# Designing an antibody Fv against GlmS

The target is glutamine--fructose-6-phosphate aminotransferase (GlmS) from Sulfurisphaera tokodaii, possibly a single domain of it: VIEEIKNAERVIVIGAGTSYHAGLYFSIELNRLGINSLPVIASEYYNVRSKKGDLVFAISQSGETIDVLQGIRMMRNSGAKIISLTNVIESAIARESDYKIYMRAGPEIGVAATKTFTTQLASILFILSVLKKENLKKMEK

The starting design is an antibody Fv: VH: QLQLQESGPGLVKPSETLTLTCTVSGGSISSRSYYWVWIRQPPGKGLEWIGHIYYSGRTYYNPSLKSRVTVSVDTSKNQFSLKLNSVAATDTALYYCARTDYGDSGDAFDIWGQGTLVTVSS VL: QSALTQPASVSGSPGQSITISCTGTSSDVGSYNLVSWYQQHPGKAPELMIYKVSNRPSGVSDRFSGSKSGNTASLTISGLQAEDEADYYCSSYTSDYTWVFGGGTKLTVL

Co-folded model of the target and the binder:
Amino acid sequence: VIEEIKNAERVIVIGAGTSYHAGLYFSIELNRLGINSLPVIASEYYNVRSKKGDLVFAISQSGETIDVLQGIRMMRNSGAKIISLTNVIESAIARESDYKIYMRAGPEIGVAATKTFTTQLASILFILSVLKKENLKKMEK
Amino acid sequence: QLQLQESGPGLVKPSETLTLTCTVSGGSISSRSYYWVWIRQPPGKGLEWIGHIYYSGRTYYNPSLKSRVTVSVDTSKNQFSLKLNSVAATDTALYYCARTDYGDSGDAFDIWGQGTLVTVSS
Amino acid sequence: QSALTQPASVSGSPGQSITISCTGTSSDVGSYNLVSWYQQHPGKAPELMIYKVSNRPSGVSDRFSGSKSGNTASLTISGLQAEDEADYYCSSYTSDYTWVFGGGTKLTVL
Repeated sequence: VIEEIKNAERVIVIGAGTSYHAGLYFSIELNRLGINSLPVIASEYYNVRSKKGDLVFAISQSGETIDVLQGIRMMRNSGAKIISLTNVIESAIARESDYKIYMRAGPEIGVAATKTFTTQLASILFILSVLKKENLKKMEK
Repeated sequence: QLQLQESGPGLVKPSETLTLTCTVSGGSISSRSYYWVWIRQPPGKGLEWIGHIYYSGRTYYNPSLKSRVTVSVDTSKNQFSLKLNSVAATDTALYYCARTDYGDSGDAFDIWGQGTLVTVSS
Repeated sequence: QSALTQPASVSGSPGQSITISCTGTSSDVGSYNLVSWYQQHPGKAPELMIYKVSNRPSGVSDRFSGSKSGNTASLTISGLQAEDEADYYCSSYTSDYTWVFGGGTKLTVL
């Protein structure tokens, strides 16, 4: 997953509602790390022209968000690869993704009925921390 | 708070075009969260999804009706409309407009209009 | 891509539990957790009772519950009351980007 993000020509981050806002944050931080990224509101997916070399990062807690599902189908048909961030194994979005990340709350909130936005942010922060660590290794060389 | 109201003729002659309008009040039709839906119910029978529209004009139709159906939206009037061409007696039904949300919390028709009966008769 | 199959009618006595089935295919009920249930009283518009298989909208009694196994979804109504007498419809999203409804089930409260 981390290698796919690093090697993508562009990371398109798609989500609906609160997942869009988590994706917006992720996209902003990716750009700060020098990774070209575009945040997309899921219902507006028709406005995005994807191509081979694009990586689509799809955010859906349920894995059944129809706008996201339809968006990743269109973008995959245009040659993009799909990473999903969901909380449901074998959901529709997960099944149709090339790579799957399942949301985990931190140890403090693991079994609680946590807010969807909080668990999405935790997963995104973890991914960003790994990418930041990799970036620092490059600079040390 | 948000309400949907169907309007249009109650009687249409065979082979003519049925046109219905749904007026949205208490909220905006120009929403990135919602799709605007037409569903019908023949007398004494079940529900049939006709199609729906996103406020930008993107449409989805029931394949069995697709050749005869056009759904459109007029954001300036906060309305969306159904056209059904070449009607026959089998198009006699109670016609509903409804709302759905394809986002995080959606996937179901959560708000319905009261319905308007359309009879196709000579 | 066939209509969803529901029993034509079910009945129960006040205080009992009943279950209404909704059988689809691997291209709709079997593939998506996007089944919903609607209650329709005579002369009224349908009302959403269950969405995404098992979720209740605000204001819907916890006597209504939903589940799914394979290609069959179920609506269970516990503690039957006279006002539960109505028609019930299931619906599902399909792999063809469409929505289908079941034929409806008339619930009679004895």

The site includes an acidic loop region at E44, another at E64, and a helix carrying I66, D67, Q70 and R73. Residues marked heavy or light belong to the binder, and all others to the target. Numbering is sequential along each chain. All structures and binding outcomes here come from computation rather than experiment.

## Step 1: heavy S33->N + heavy T100->H + heavy D107->S

Q: Of these, only heavy D107 reaches the target, grazing I66. Is the variant predicted to bind less well than the starting design?

A: Yes, probably less well, so the start stays. Heavy H100 now grazes I66, while the other two make no lasting contact. Such faint changes do not explain the result.

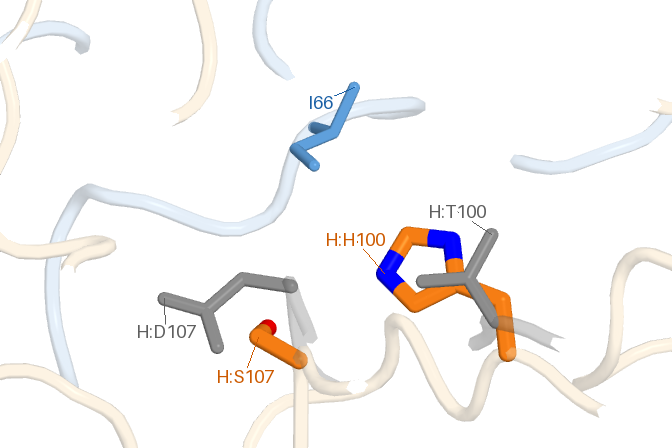
Heavy D107->S and heavy T100->H near I66, with old side chains gray, new ones orange and target residues blue. Here and below, any dashes link polar atoms that lie close in one sampled model; the text follows the consensus of the predictions, so the two can differ.

## Step 2: heavy D107->S + light S95->G

Q: Heavy D107 grazes I66, and light S95 grazes R73. Is the binder expected to be worse after these substitutions?

A: No, it is predicted to bind better, and both carry forward. Both positions stay peripheral, but light Y97 gains packing against Y45 and I66 and a hydrogen bond to D67. Heavy Y60 loses its bond to Q70, and heavy Y102 its packing with D67. Glycine may let its loop settle, and shedding an acid may suit this acidic site; their shares cannot be separated.

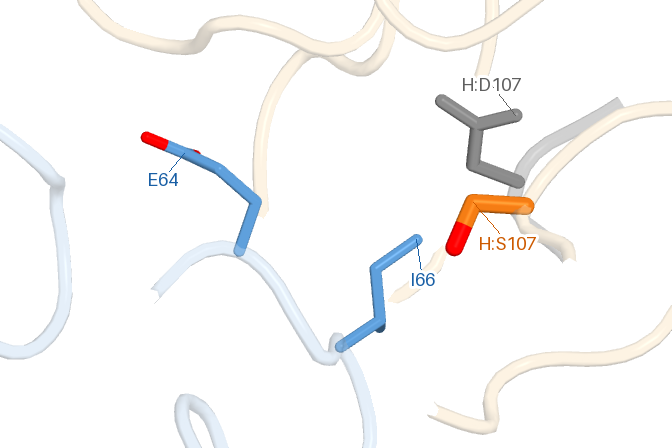
Heavy D107->S beside E64 and I66.

## Step 3: heavy H52->S + light G95->S

Q: Heavy H52 has no lasting target contact, and light G95 brushes R73. Does predicted binding get worse or better?

A: Worse, and the pair is dropped. Light Y97 loses its packing against Y45 and I66, although heavy Y60 gains bonds to Y45 and Q70. This fits light G95 helping to position light Y97, but heavy H52 could also matter.

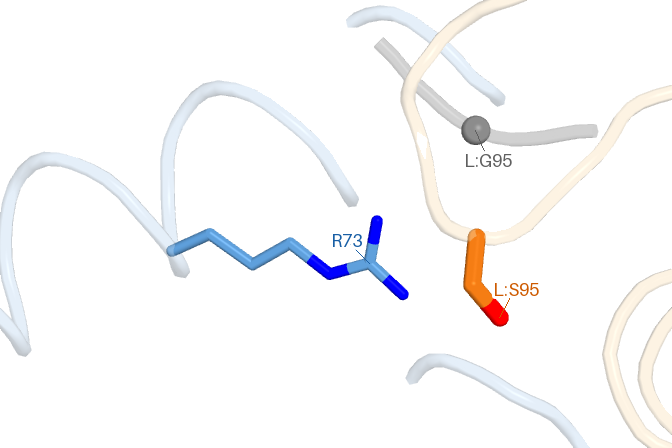
Light G95->S beside R73.

## Step 4: light T94->A + light D96->S

Q: Light T94 makes no steady contact, and light D96 skims Q70. Does replacing them hurt modelled binding?

A: No, it is essentially unchanged, and the best design so far stands. Light S96 only skims Q70 and R73, and light A94 stays off the target, so these side chains seem to contribute little.

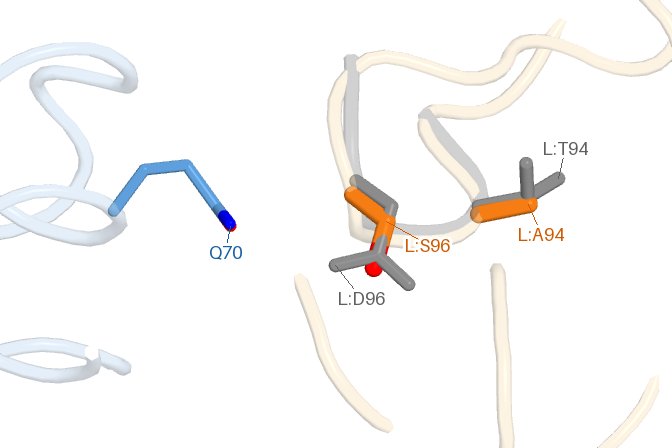
Light D96->S and light T94->A near Q70.

## Step 5: heavy Y55->N + heavy S56->M + light L34->Y

Q: Heavy Y55 brushes E44, heavy S56 has no settled contact, and light L34 lies against E64 and I66. What do the substitutions do to predicted affinity?

A: They reduce it and are discarded. Heavy M56 meets E44 and light Y34 adds a bond to the E64 backbone, but heavy R32 lets go of I41 and S43, and heavy Y35 stops packing against D67. The altered bulk may shift the heavy chain, though no single substitution can be blamed.

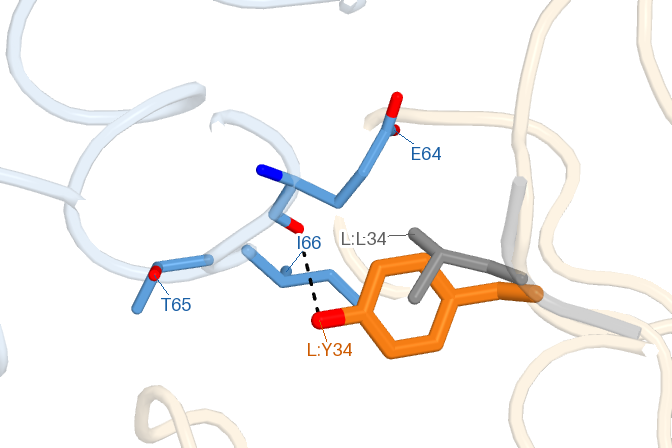
Light L34->Y beside E64, T65 and I66.

## Step 6: heavy D104->E + light T94->A + light D96->S

Q: Heavy D104 hydrogen-bonds to S62, T65 and the Q61 backbone; of the light pair, only light D96 skims Q70. Is this variant predicted to bind less well than the best design so far?

A: No, just as well, and it is not kept. The longer heavy E104 also bonds to S60 and rests against Q61 and S62. Its extra flexibility may offset the added contacts.

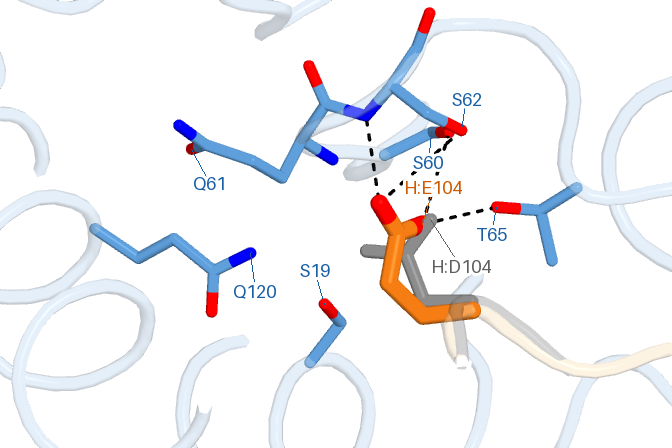
Heavy D104->E among S60, Q61, S62 and T65.

## Step 7: light S31->D + light G95->S + light D96->S

Q: The light S31 backbone bonds to R95, while light G95 brushes R73 and light D96 brushes Q70. Is the binder expected to be worse afterward?

A: Yes, far worse, and the set is rejected. The binder cannot be placed reliably, so no contacts explain the drop. A new charge at light 31 or loss of the glycine could contribute.

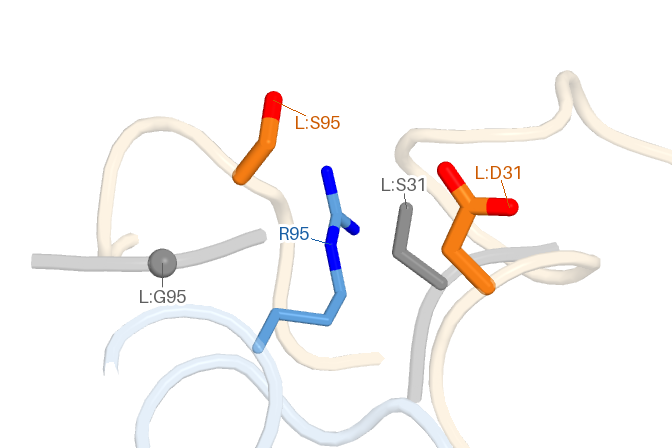
Light S31->D and light G95->S with target R95, the old binder overlaid on the new pose.

## Step 8: heavy S33->T + heavy Y60->N + heavy D104->E + light T94->A

Q: Heavy D104 bonds to Q61, S62 and T65, heavy Y60 grazes Y45, and the others lack steady contacts. Can you tell me whether predicted binding gets worse or better?

A: Slightly better, and all four carry forward. Heavy E104 extends to S60, while the rest stay off the target. Heavy D104->E and light T94->A bring no gain in step 6, which hints at an indirect effect of heavy T33 or heavy N60.

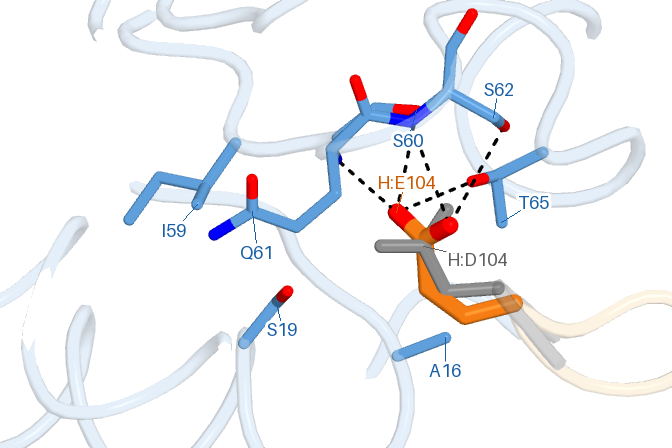
Heavy D104->E near S19, S60, Q61, S62 and T65.

## Step 9: heavy S56->R

Q: Heavy S56 now hydrogen-bonds to Y46. Does arginine here hurt computed binding?

A: No, it is essentially unchanged, so serine stays. Heavy R56 forms a salt bridge with E44, and heavy R58 with D67. Losing the Y46 bond and some packing at Q61 and A92 may cancel the benefit.

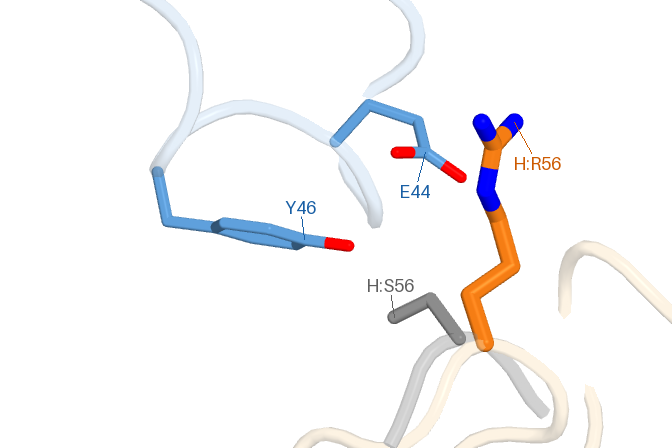
Heavy S56->R beside E44 and Y46.

## Step 10: heavy R32->Y + heavy S56->R

Q: Heavy R32 rests on I41 and has a backbone hydrogen bond with S43; heavy S56 bonds to Y46. What does this pair do to predicted affinity?

A: It raises it slightly, and both are kept. The salt bridges of step 9 return, heavy Y32 preserves the old contacts, and both new residues press against E44. Since heavy S56->R alone is neutral, the tyrosine likely tips the balance, perhaps through its broad ring.

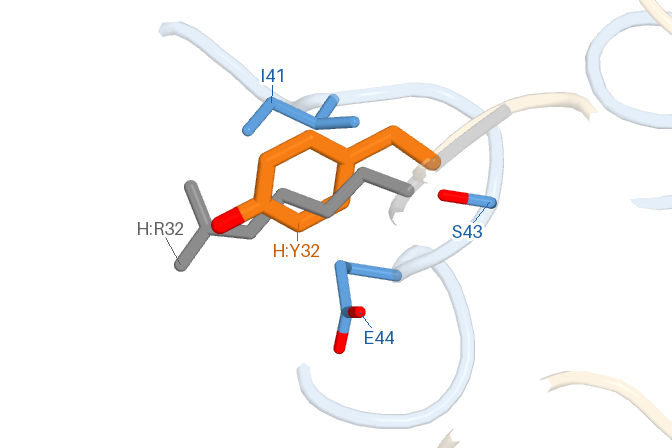
Heavy R32->Y beside I41, S43 and E44.

## Step 11: heavy E104->D

Q: Heavy E104 bonds to S60, Q61, S62 and T65. Is the shorter acid predicted to bind less well than the best design so far?

A: No, just as well, and glutamate stays. Heavy D104 gives up S60, and heavy R58 loses its salt bridge, but the bonds to Q61, S62 and T65 remain. This polar pocket apparently accepts either acid.

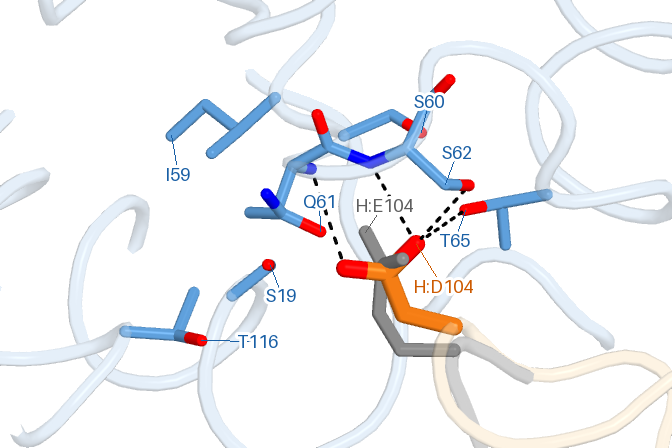
Heavy E104->D among S60, Q61, S62 and T65.

## Step 12: heavy R58->M

Q: Heavy R58 bonds to the S43 backbone, lies against Y46 and pairs with D67. Is the binder expected to be worse with methionine?

A: Yes, it is predicted to bind worse, so arginine stays. Heavy M58 keeps only the Y46 packing. Methionine mimics arginine's hydrocarbon stem but lacks its charged, hydrogen-donating tip, which probably accounts for the loss.

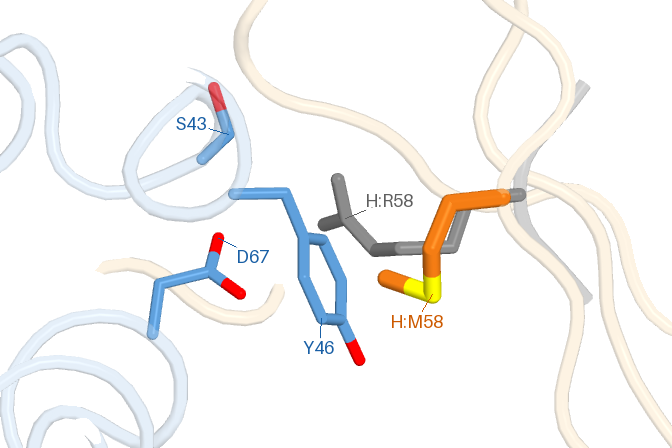
Heavy R58->M beside S43, Y46 and D67.

## Step 13: heavy E104->D + heavy S107->V

Q: Heavy E104 bonds to S60, Q61, S62 and T65, and heavy S107 skims E64 and I66. Does predicted binding get worse or better?

A: Better, and both carry forward. Heavy D104 now bonds to S19 and T65, while heavy V107 makes no lasting target contact. The acid swap alone is neutral in step 11, which points to valine. The contacts do not explain its effect, though a branched side chain might steady the loop.

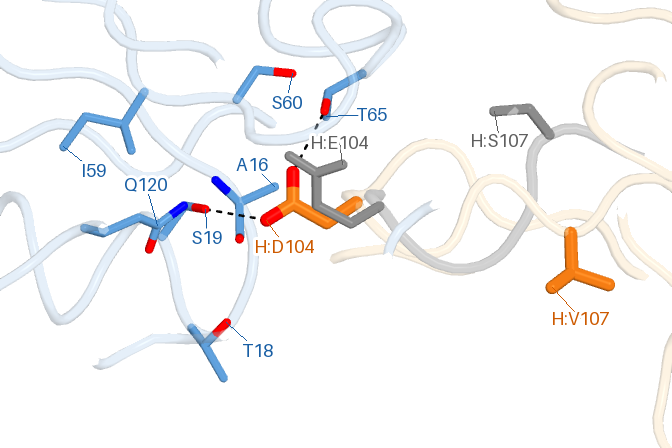
Heavy E104->D and heavy S107->V with S19, S60 and T65.

## Step 14: heavy G103->L + light K52->Y

Q: Heavy G103 grazes A16 and T65, and light K52 grazes S62. Does replacing them hurt modelled binding?

A: Yes, it hurts, and neither is kept. Light Y52 engages S62 and E64, but heavy L103 finds no steady partner, and heavy Y102 loses its main-chain bond to D67. Leucine may distort a loop that needs glycine, or the lysine's charge may be missed near E64.

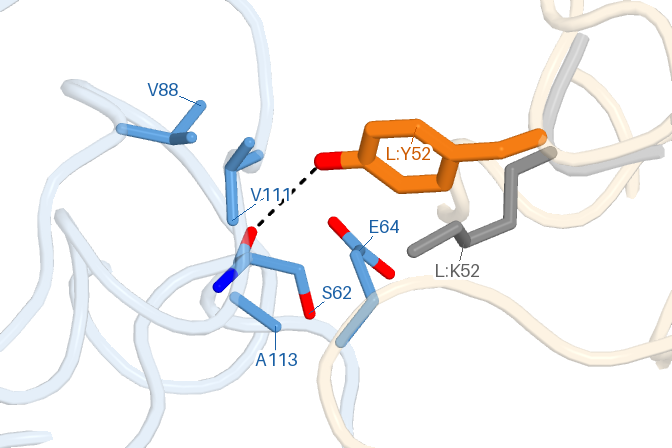
Light K52->Y beside S62 and E64.

## The final design

The overall best comes from step 13: VH: QLQLQESGPGLVKPSETLTLTCTVSGGSISSYTYYWVWIRQPPGKGLEWIGHIYYRGRTNYNPSLKSRVTVSVDTSKNQFSLKLNSVAATDTALYYCARTDYGDSGVAFDIWGQGTLVTVSS VL: QSALTQPASVSGSPGQSITISCTGTSSDVGSYNLVSWYQQHPGKAPELMIYKVSNRPSGVSDRFSGSKSGNTASLTISGLQAEDEADYYCSSYAGDYTWVFGGGTKLTVL

It carries heavy R32->Y + heavy S33->T + heavy S56->R + heavy Y60->N + heavy D107->V + light T94->A + light S95->G. It is predicted to bind far better than the start, with a confidently modelled interface.

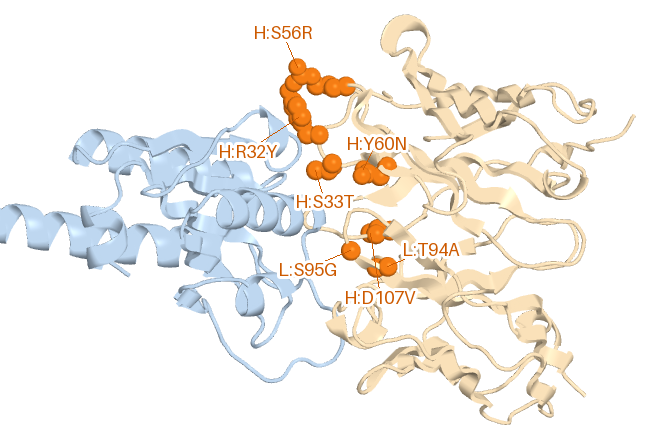
The final complex, with the target pale blue, the binder pale orange and side chains that differ from the start as orange spheres.

## What this target wants

The predictions favor aromatic and nonpolar side chains around I66, supplied by heavy Y102, light L34, light Y93, light Y97 and light W99. Tyrosines combine packing with hydrogen bonds: heavy Y35 at D67, heavy Y54 at S43 and E44, and light Y32 at R73.

They also favor positive charge facing the target's acids, most clearly heavy R58 at D67. Heavy R56 at E44 brings a slight predicted gain only alongside heavy Y32. Either acid suits heavy 104, while valine at heavy 107 and probably glycine at light 95 seem to help indirectly.

The predictions argue against methionine at heavy 58. Less certainly, since these come in combinations, they disfavor replacing the glycines at light 95 and heavy 103, enlarging light L34, or placing an acid at light 31. New contacts alone do not ensure better predicted binding, especially when established ones are lost.